Q: How does a binder grip a surface where hydrophobic side chains lie among acidic and basic ones, so that covering the former means accommodating the latter? The target is a DUF2529 family protein from Salipaludibacillus.

Its sequence: MKIFHTQLTGLTNRLDEMTEEIEDAARLMAQSVISDGSVYWASDIEMSGVVTQACSAEDRIKDSQPIHNGQIEGFSPMDTLVIASTSMSDPFLLTLIAQAKKDRATVIAISSTPQTESVITDIDFMLPTGIEHGLVPLESGRRIGSPHLLMGLYIYYHLFFAVTDILEEHEED

The starting minibinder, 82 residues long: DDDDDDDEKKRSSSKRRKIKKVIRFAEVQLEEPRERLKELADDGGHDPKKVKRKKKLLILILERLDQVLEDLKPRLDEREDD

Structure prediction before any mutation:
């Protein structure tokens, strides 16, 4: 268990290197909220807990709503789409991303996919979990413990705090 | 006699005030990225690949926020003519 804790701590410490990207993504999310746009959340099955957290929990982001599989509605330029995915290979999620780009909405992705822009040019902010394989080696040499949802929720809370801070600074006017 | 007209003007004024708030919010949010881009250009002594990546991200943010302003400003002009 200490191997998992040490590896996980390494992933969360990397967030200090992502602070500017998270703050910048949060600026555009806050712009959607202020502009009476919507913040749409979609995920693969494994990361669906991020969507539930963002849309339904006590620490939700205002004006957040889920997009369920098979539901594709147009976006406005005031909208933000957040994709939480273990990899950026789900055809439905890729279709949503393309639609959001066509409609000029902001696109944020939380994913284990490395930050190589050559594959996904329609994403404005790629927020990587840092997970490329299991964190814990077994005696067999196989690796297990790929905490995609845990890291997704960790990144979510950084977004949540940043958005909340921005919105509070400007709400009194 | 003027009640319906006053309610319509209040709703129109309220929507116009909201649009102005959104424009001001976007203008405030542009300030830090603009400053960071300026500092990045002046500093010049860092790893060239890191600097290029940071510059690309800052330009993207500025383009998105400017697009919000470009989408909203015509709505103010349109309502001014009403």
């Amino acid at each position: 268990m200490k191997i998992f804790h040490t590896q996980l701590t390494g992933l969360t410490n990397r967030l200090d290197e992502m602070t500017e990207e998270i703050e910048d993504a949060a600026r555009l999310m806050a712009q959607s909220v202020i502009s009476d746009g919507s913040v749409y959340w979609a995920s693969d099955i494994e990361m669906s807990g991020v969507v539930t957290q963002a849309c339904s929990a006590e620490d939700r982001i205002k004006d957040s709503q889920p997009i369920h599989n098979g539901q594709i509605e147009g976006f406005s330029p005031m909208d933000t789409l957040v994709i939480a995915s273990t990899s950026m290979s789900d055809p439905f999620l890729l279709t949503l991303i393309a639609q959001a780009k066509k409609d000029r909405a902001t696109v944020i992705a939380i994913s284990s996919t490395p930050q190589t822009e050559s594959v996904i040019t329609d994403i404005d902010f790629m927020l990587p979990t840092g997970i490329e394989h299991g964190l814990v080696p077994l005696e067999s040499g196989r690796r297990i413990g790929s905490p995609h949802l845990l890291m997704g929720l960790y990144i979510y809370y950084h977004l949540f705090f940043a958005v909340t801070d921005i919105l509070e600074e400007h709400e009194e006017d | 006699d003027d009640d319906d007209d006053d309610d319509e003007k209040k709703r129109s004024s309220s929507k116009r005030r909201k649009i102005k708030k959104v424009i001001r919010f976007a203008e405030v949010q542009l300030e830090e990225p603009r400053e960071r881009l300026k500092e990045l250009a002046d500093d010049g002594g860092h790893d060239p690949k890191k600097v290029k990546r940071k510059k690309k991200l800052l330009i993207l943010i500025l383009e998105r926020l400017d697009q919000v302003l470009e989408d909203l400003k015509p709505r103010l002009d349109e309502r001014e003519d009403d």

A: The starting design uses two helices that mix nonpolar packing with salt bridges. All structures and outcomes here come from computation, with no assay behind them.

Q: What does the binder substitution K9A do?

A: It is predicted to be neutral. Neither lysine nor alanine makes a lasting target contact from this spot in helix 1, and the starting design remains the incumbent, the best so far.

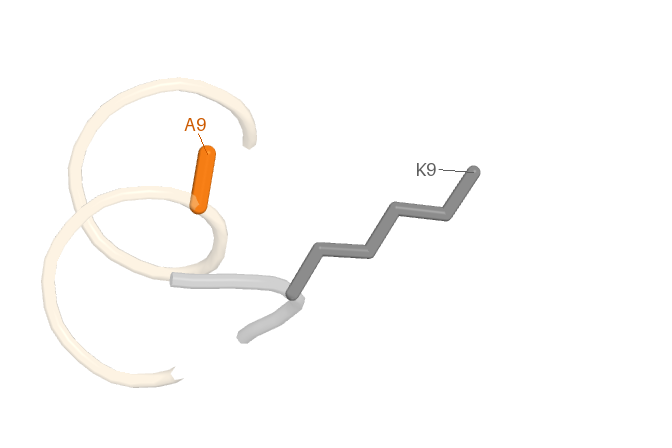
K9A has no target residue near enough to draw; close-ups show old side chains in gray, new ones in orange and target residues in blue. Throughout, dashed lines are the polar contacts of just the one model drawn; only those that persist from model to model count as bonds in the text.

Q: And F25S, further along that helix?

A: Computed binding goes down. The binder's Phe25 lies against target Ala30, Gln31, Ile34, Ile166 and His170. The variant cannot be placed reliably, probably because small, polar serine cannot cover this largely nonpolar patch.

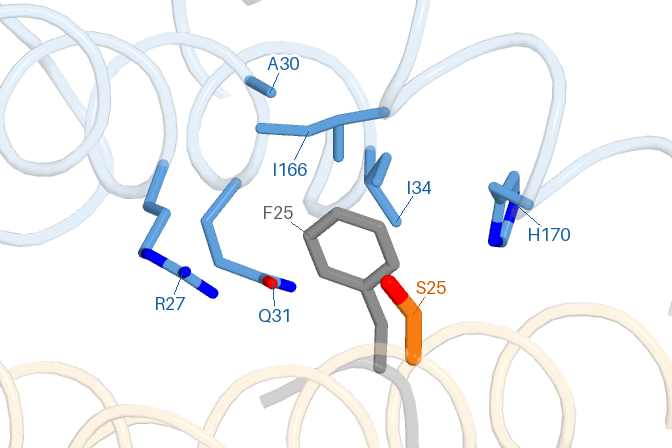
F25S with target Ala30, Gln31, Ile34, Ile166 and His170.

Q: What about reversing a charge in helix 2 with R53E?

A: Computed binding is essentially unchanged. Neither side chain steadily engages the target in this pose, so the incumbent stays.

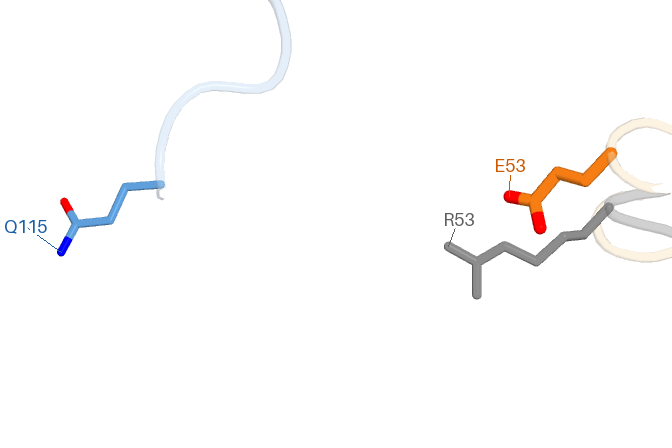
R53E with target Gln115.

Q: How does Q29E/P33A fare?

A: This design is predicted to bind worse. Binder Gln29 and Pro33 both rest against target Arg27, and the glutamine hydrogen-bonds to it. Glutamate could in principle pair with arginine, but the new arrangement is uncertain and neither substitution can be blamed alone.

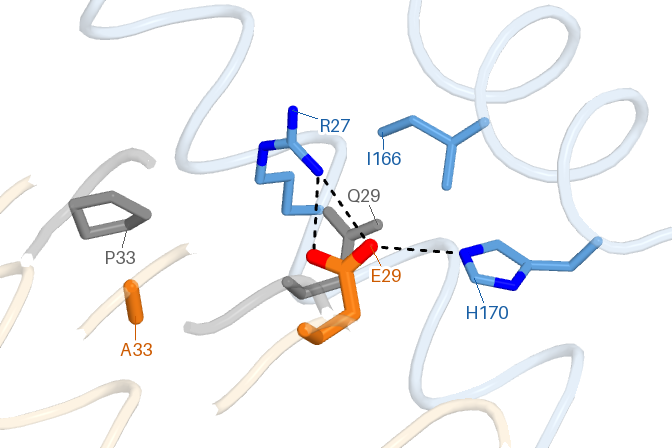
Q29E/P33A with target Arg27, Ile166 and His170.

Q: And E32D/R64Q?

A: The pair is expected to hurt. Binder Glu32 forms a salt bridge with target Arg27, while binder Arg64 touches target Leu28 and hydrogen-bonds to the backbone of target Arg104. Both replacements are shorter and may fall out of reach, though no dependable structure shows it.

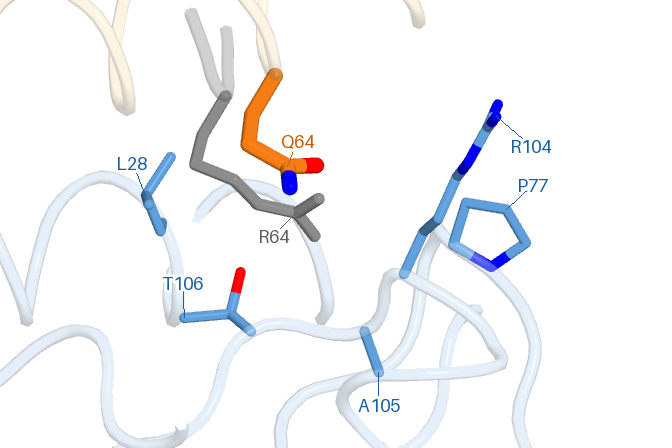
R64Q with target Leu28, Pro77 and Arg104.

Q: Does K21L change anything?

A: It is predicted to bind about as well as the incumbent, and is not kept. Binder Lys21 has no steady partner, whereas leucine meets target His170. Meanwhile binder Lys18 loses its packing against target Asp36, which may offset the gain.

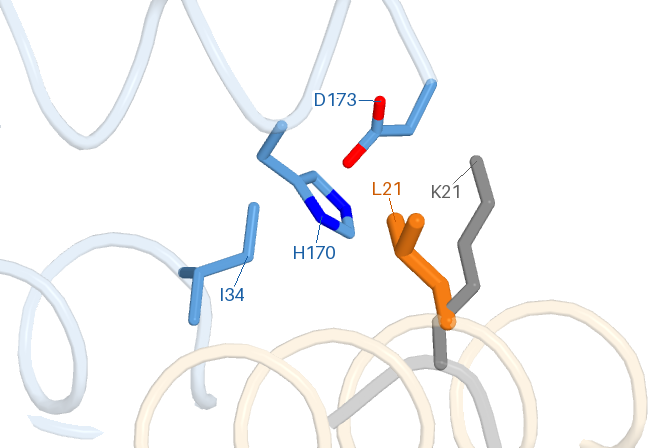
K21L with target Ile34, His170 and Asp173.

Q: What happens with R24Q/F25V?

A: It is predicted to be deleterious, and its placement becomes unclear. Binder Arg24 has no stable contact to lose, so suspicion falls on position 25. Valine is hydrophobic, but probably too small to replace the ring.

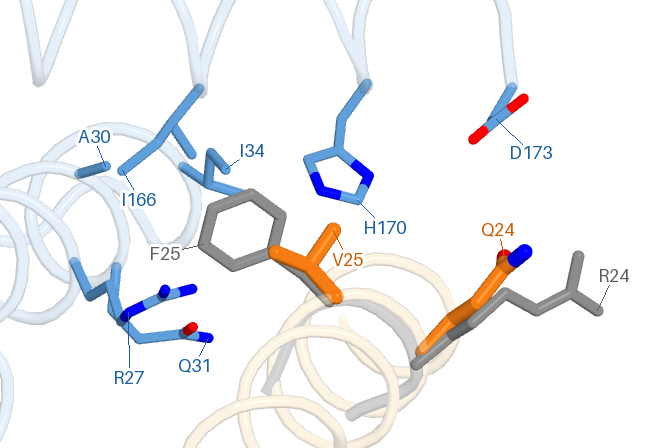
R24Q/F25V with target Ala30, Ile34, Ile166 and His170.

Q: And F25Y/Q29D?

A: Computed binding goes down sharply, with no trustworthy pose. Tyrosine may push a hydroxyl into the target's nonpolar patch, and the shorter aspartate may lose binder Gln29's hydrogen bond to target Arg27. Their shares cannot be separated.

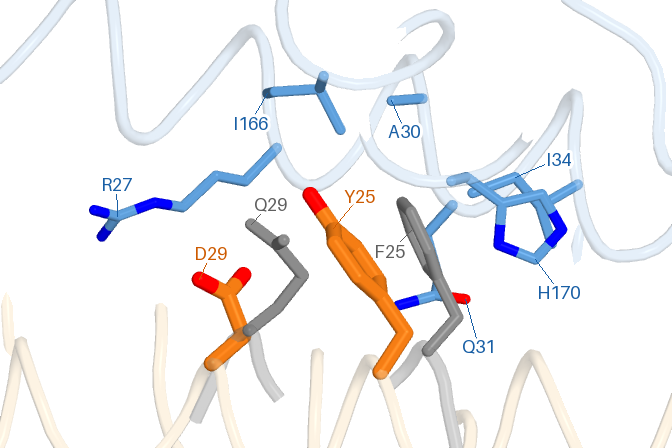
F25Y/Q29D with target Arg27, Ile34, Ile166 and His170.

Q: What does E32K/R64S give?

A: A design predicted to bind worse. Its geometry is unresolved, but lysine puts a positive charge where glutamate pairs with target Arg27, and serine lacks arginine's reach toward target Leu28 and Arg104. Either could matter.

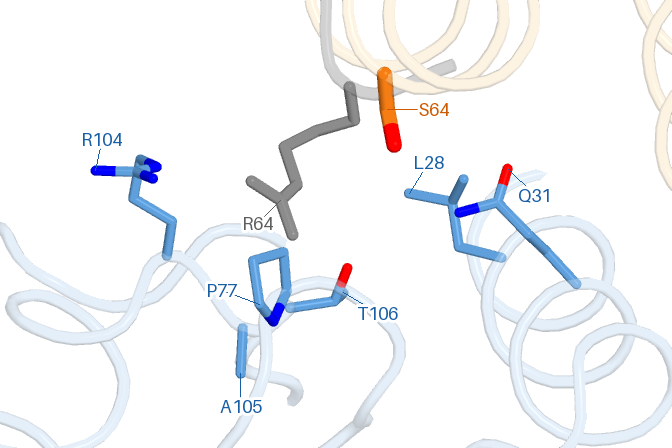
R64S with target Leu28, Gln31 and Arg104.

Q: How about K21R?

A: That substitution is predicted to be neutral. Arginine only grazes target Ile34 and His170, while binder Lys18 and Leu72 stop packing against target Asp36 and Met78, respectively. Like leucine, it offers no clear advantage over the unpartnered lysine.

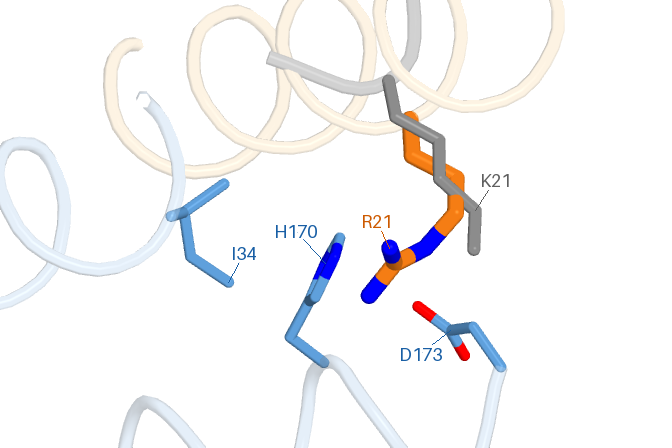
K21R with target Ile34, His170 and Asp173.

Q: What comes of L57I/R64L, both in helix 2?

A: Together they are expected to hurt, and the binder finds no convincing position. Its Leu57 normally touches target Glu21, a fit that isoleucine's branching could disturb. Leucine at 64 cannot make arginine's side-chain hydrogen bond to the target backbone. Every replacement of Arg64 so far accompanies a loss, but always with another substitution.

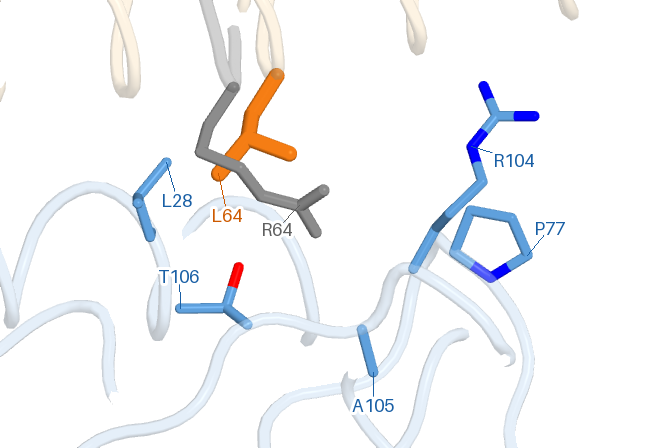
R64L with target Leu28, Pro77 and Arg104.

Q: And K18R/A26I?

A: Computed binding goes down. Binder Lys18 forms a salt bridge with target Asp36, and binder Ala26 just brushes target Gln31. Arginine keeps the charge but changes its shape, while isoleucine may crowd the interface. Without a reliable pose, the cause stays open.

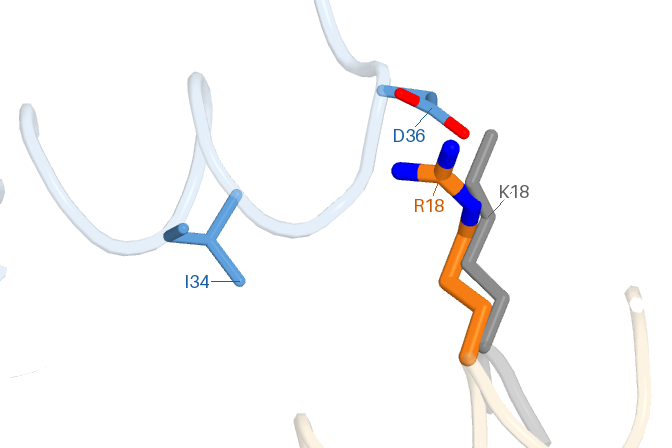
K18R, with the variant laid onto the earlier design's pose, beside target Ile34 and Asp36.

Q: What about V22K/E32L?

A: The combination is predicted to be deleterious. It puts a charge where binder Val22 nestles against target Ile34 and Ser35, and removes the acid that pairs with target Arg27. Both are plausible costs, though the new contacts are uncertain.

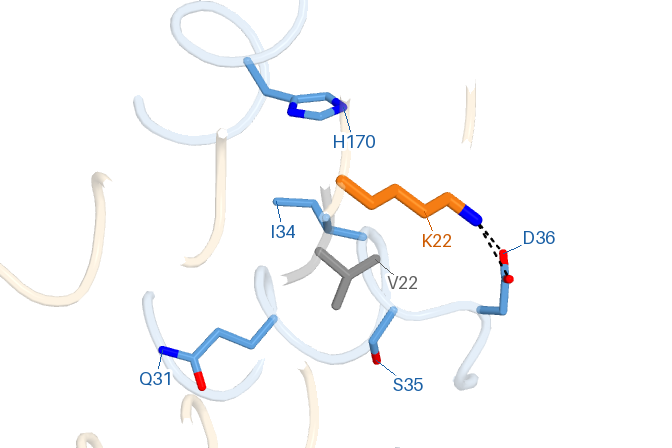
V22K with target Ile34, Ser35 and Asp36.

Q: What does P33Q do?

A: It is predicted to bind better, and becomes the incumbent. Glutamine lies against target Arg27 just as proline does, so the benefit may come from removing a helix-distorting proline. Binder Lys21 gains a hydrogen bond to the backbone of target His170, and binder Asp71 meets target Met78.

There are losses too: binder Glu32's salt bridge to target Arg27, and the packing of binder Lys18 and Phe25 against target Asp36 and Ala30, respectively. Q29E/P33A also removes the proline, so either Q29E outweighs that benefit or glutamine supplies something alanine lacks.

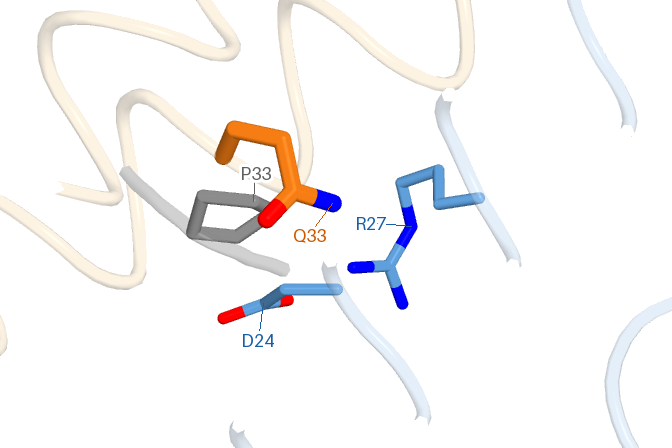
P33Q with target Asp24 and Arg27.

Q: On that background, how does R36E/I61M fare?

A: Computed binding goes up greatly, making this the incumbent. Binder Arg36 pairs with target Glu20 and Asp24 but sits near the positive target Arg27; glutamate there has no steady contact. Binder Ile61 touches target Asp24 and Leu28, whereas the longer, flexible methionine lies across target Arg27, Leu28 and Gln31, its backbone hydrogen-bonding to that glutamine.

The binder also shifts. Its Lys50 and Arg53 reach target Glu20, its Phe25 regains target Ala30, and its Lys21 leaves target His170 and Asp173. Relieved repulsion and better packing could both contribute, but neither substitution is isolated.

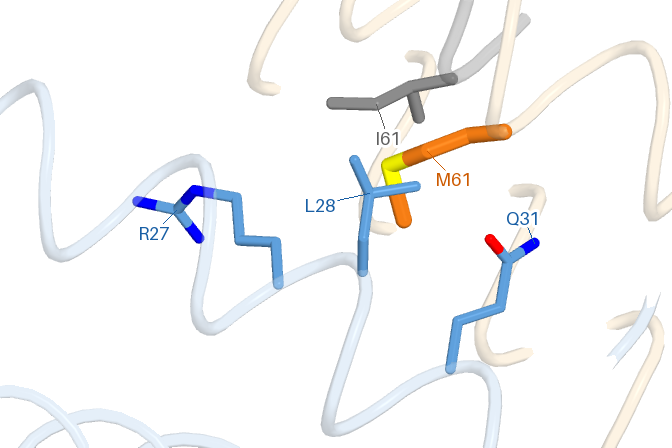
I61M, with the old binder laid onto the new pose, beside target Arg27, Leu28 and Gln31.

Q: And adding A26M/E32K?

A: That design is predicted to bind far worse. Methionine turns a glancing contact with target Gln31 into packing against it and target Met78. Lysine forms a salt bridge with target Glu169, where binder Glu32 has no steady partner, and binder Arg64 gains target Leu28. However, binder Phe25 loses target Ala30, and binder Arg53 loses packing against target Glu20 and Phe125. These exchanges do not readily explain so large a drop.

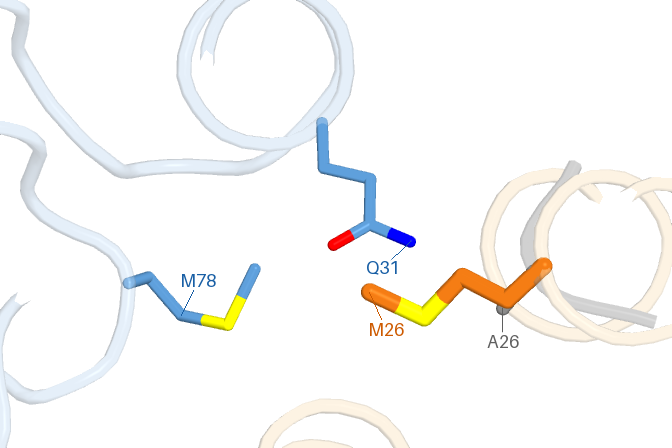
A26M with target Gln31 and Met78.

Q: Which design is best overall?

A: The one carrying P33Q/R36E/I61M, which is predicted to bind far better than the start and has a confidently modelled interface.

Its sequence: DDDDDDDEKKRSSSKRRKIKKVIRFAEVQLEEQREELKELADDGGHDPKKVKRKKKLLILMLERLDQVLEDLKPRLDEREDD

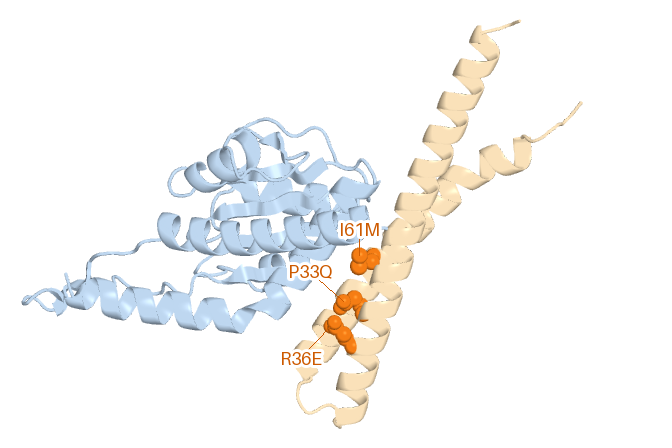
The whole final complex, with the target pale blue, the binder pale orange and the side chains of P33Q/R36E/I61M as orange spheres.

Q: What does this target want from a binder?

A: On helix 1, the predictions favor phenylalanine at 25 over the target patch around Ile34 and Ile166, with nonpolar Val22 alongside. Binder Lys18 pairs with target Asp36, and neutral glutamines at 29 and 33 meet target Arg27.

On helix 2, they favor hydrophobic Leu57, Leu60 and Met61 around target Leu28, with Met61 supported only together with Glu36. Binder Arg64 supplies a long hydrogen-bond donor for the target backbone at Leu28, Pro77 and Asp79. The binder's basic Lys50, Arg53, Lys54 and Lys56 face the target acids Glu20, Glu21, Asp24 and Asp124, so R53E may no longer be neutral in this pose.

The predictions argue against shrinking Phe25 or keeping proline at 33. More tentatively, since the evidence comes from paired substitutions, they discourage charge at 22, bulk at 26, acids at 29, lysine at 32 and replacing Arg64.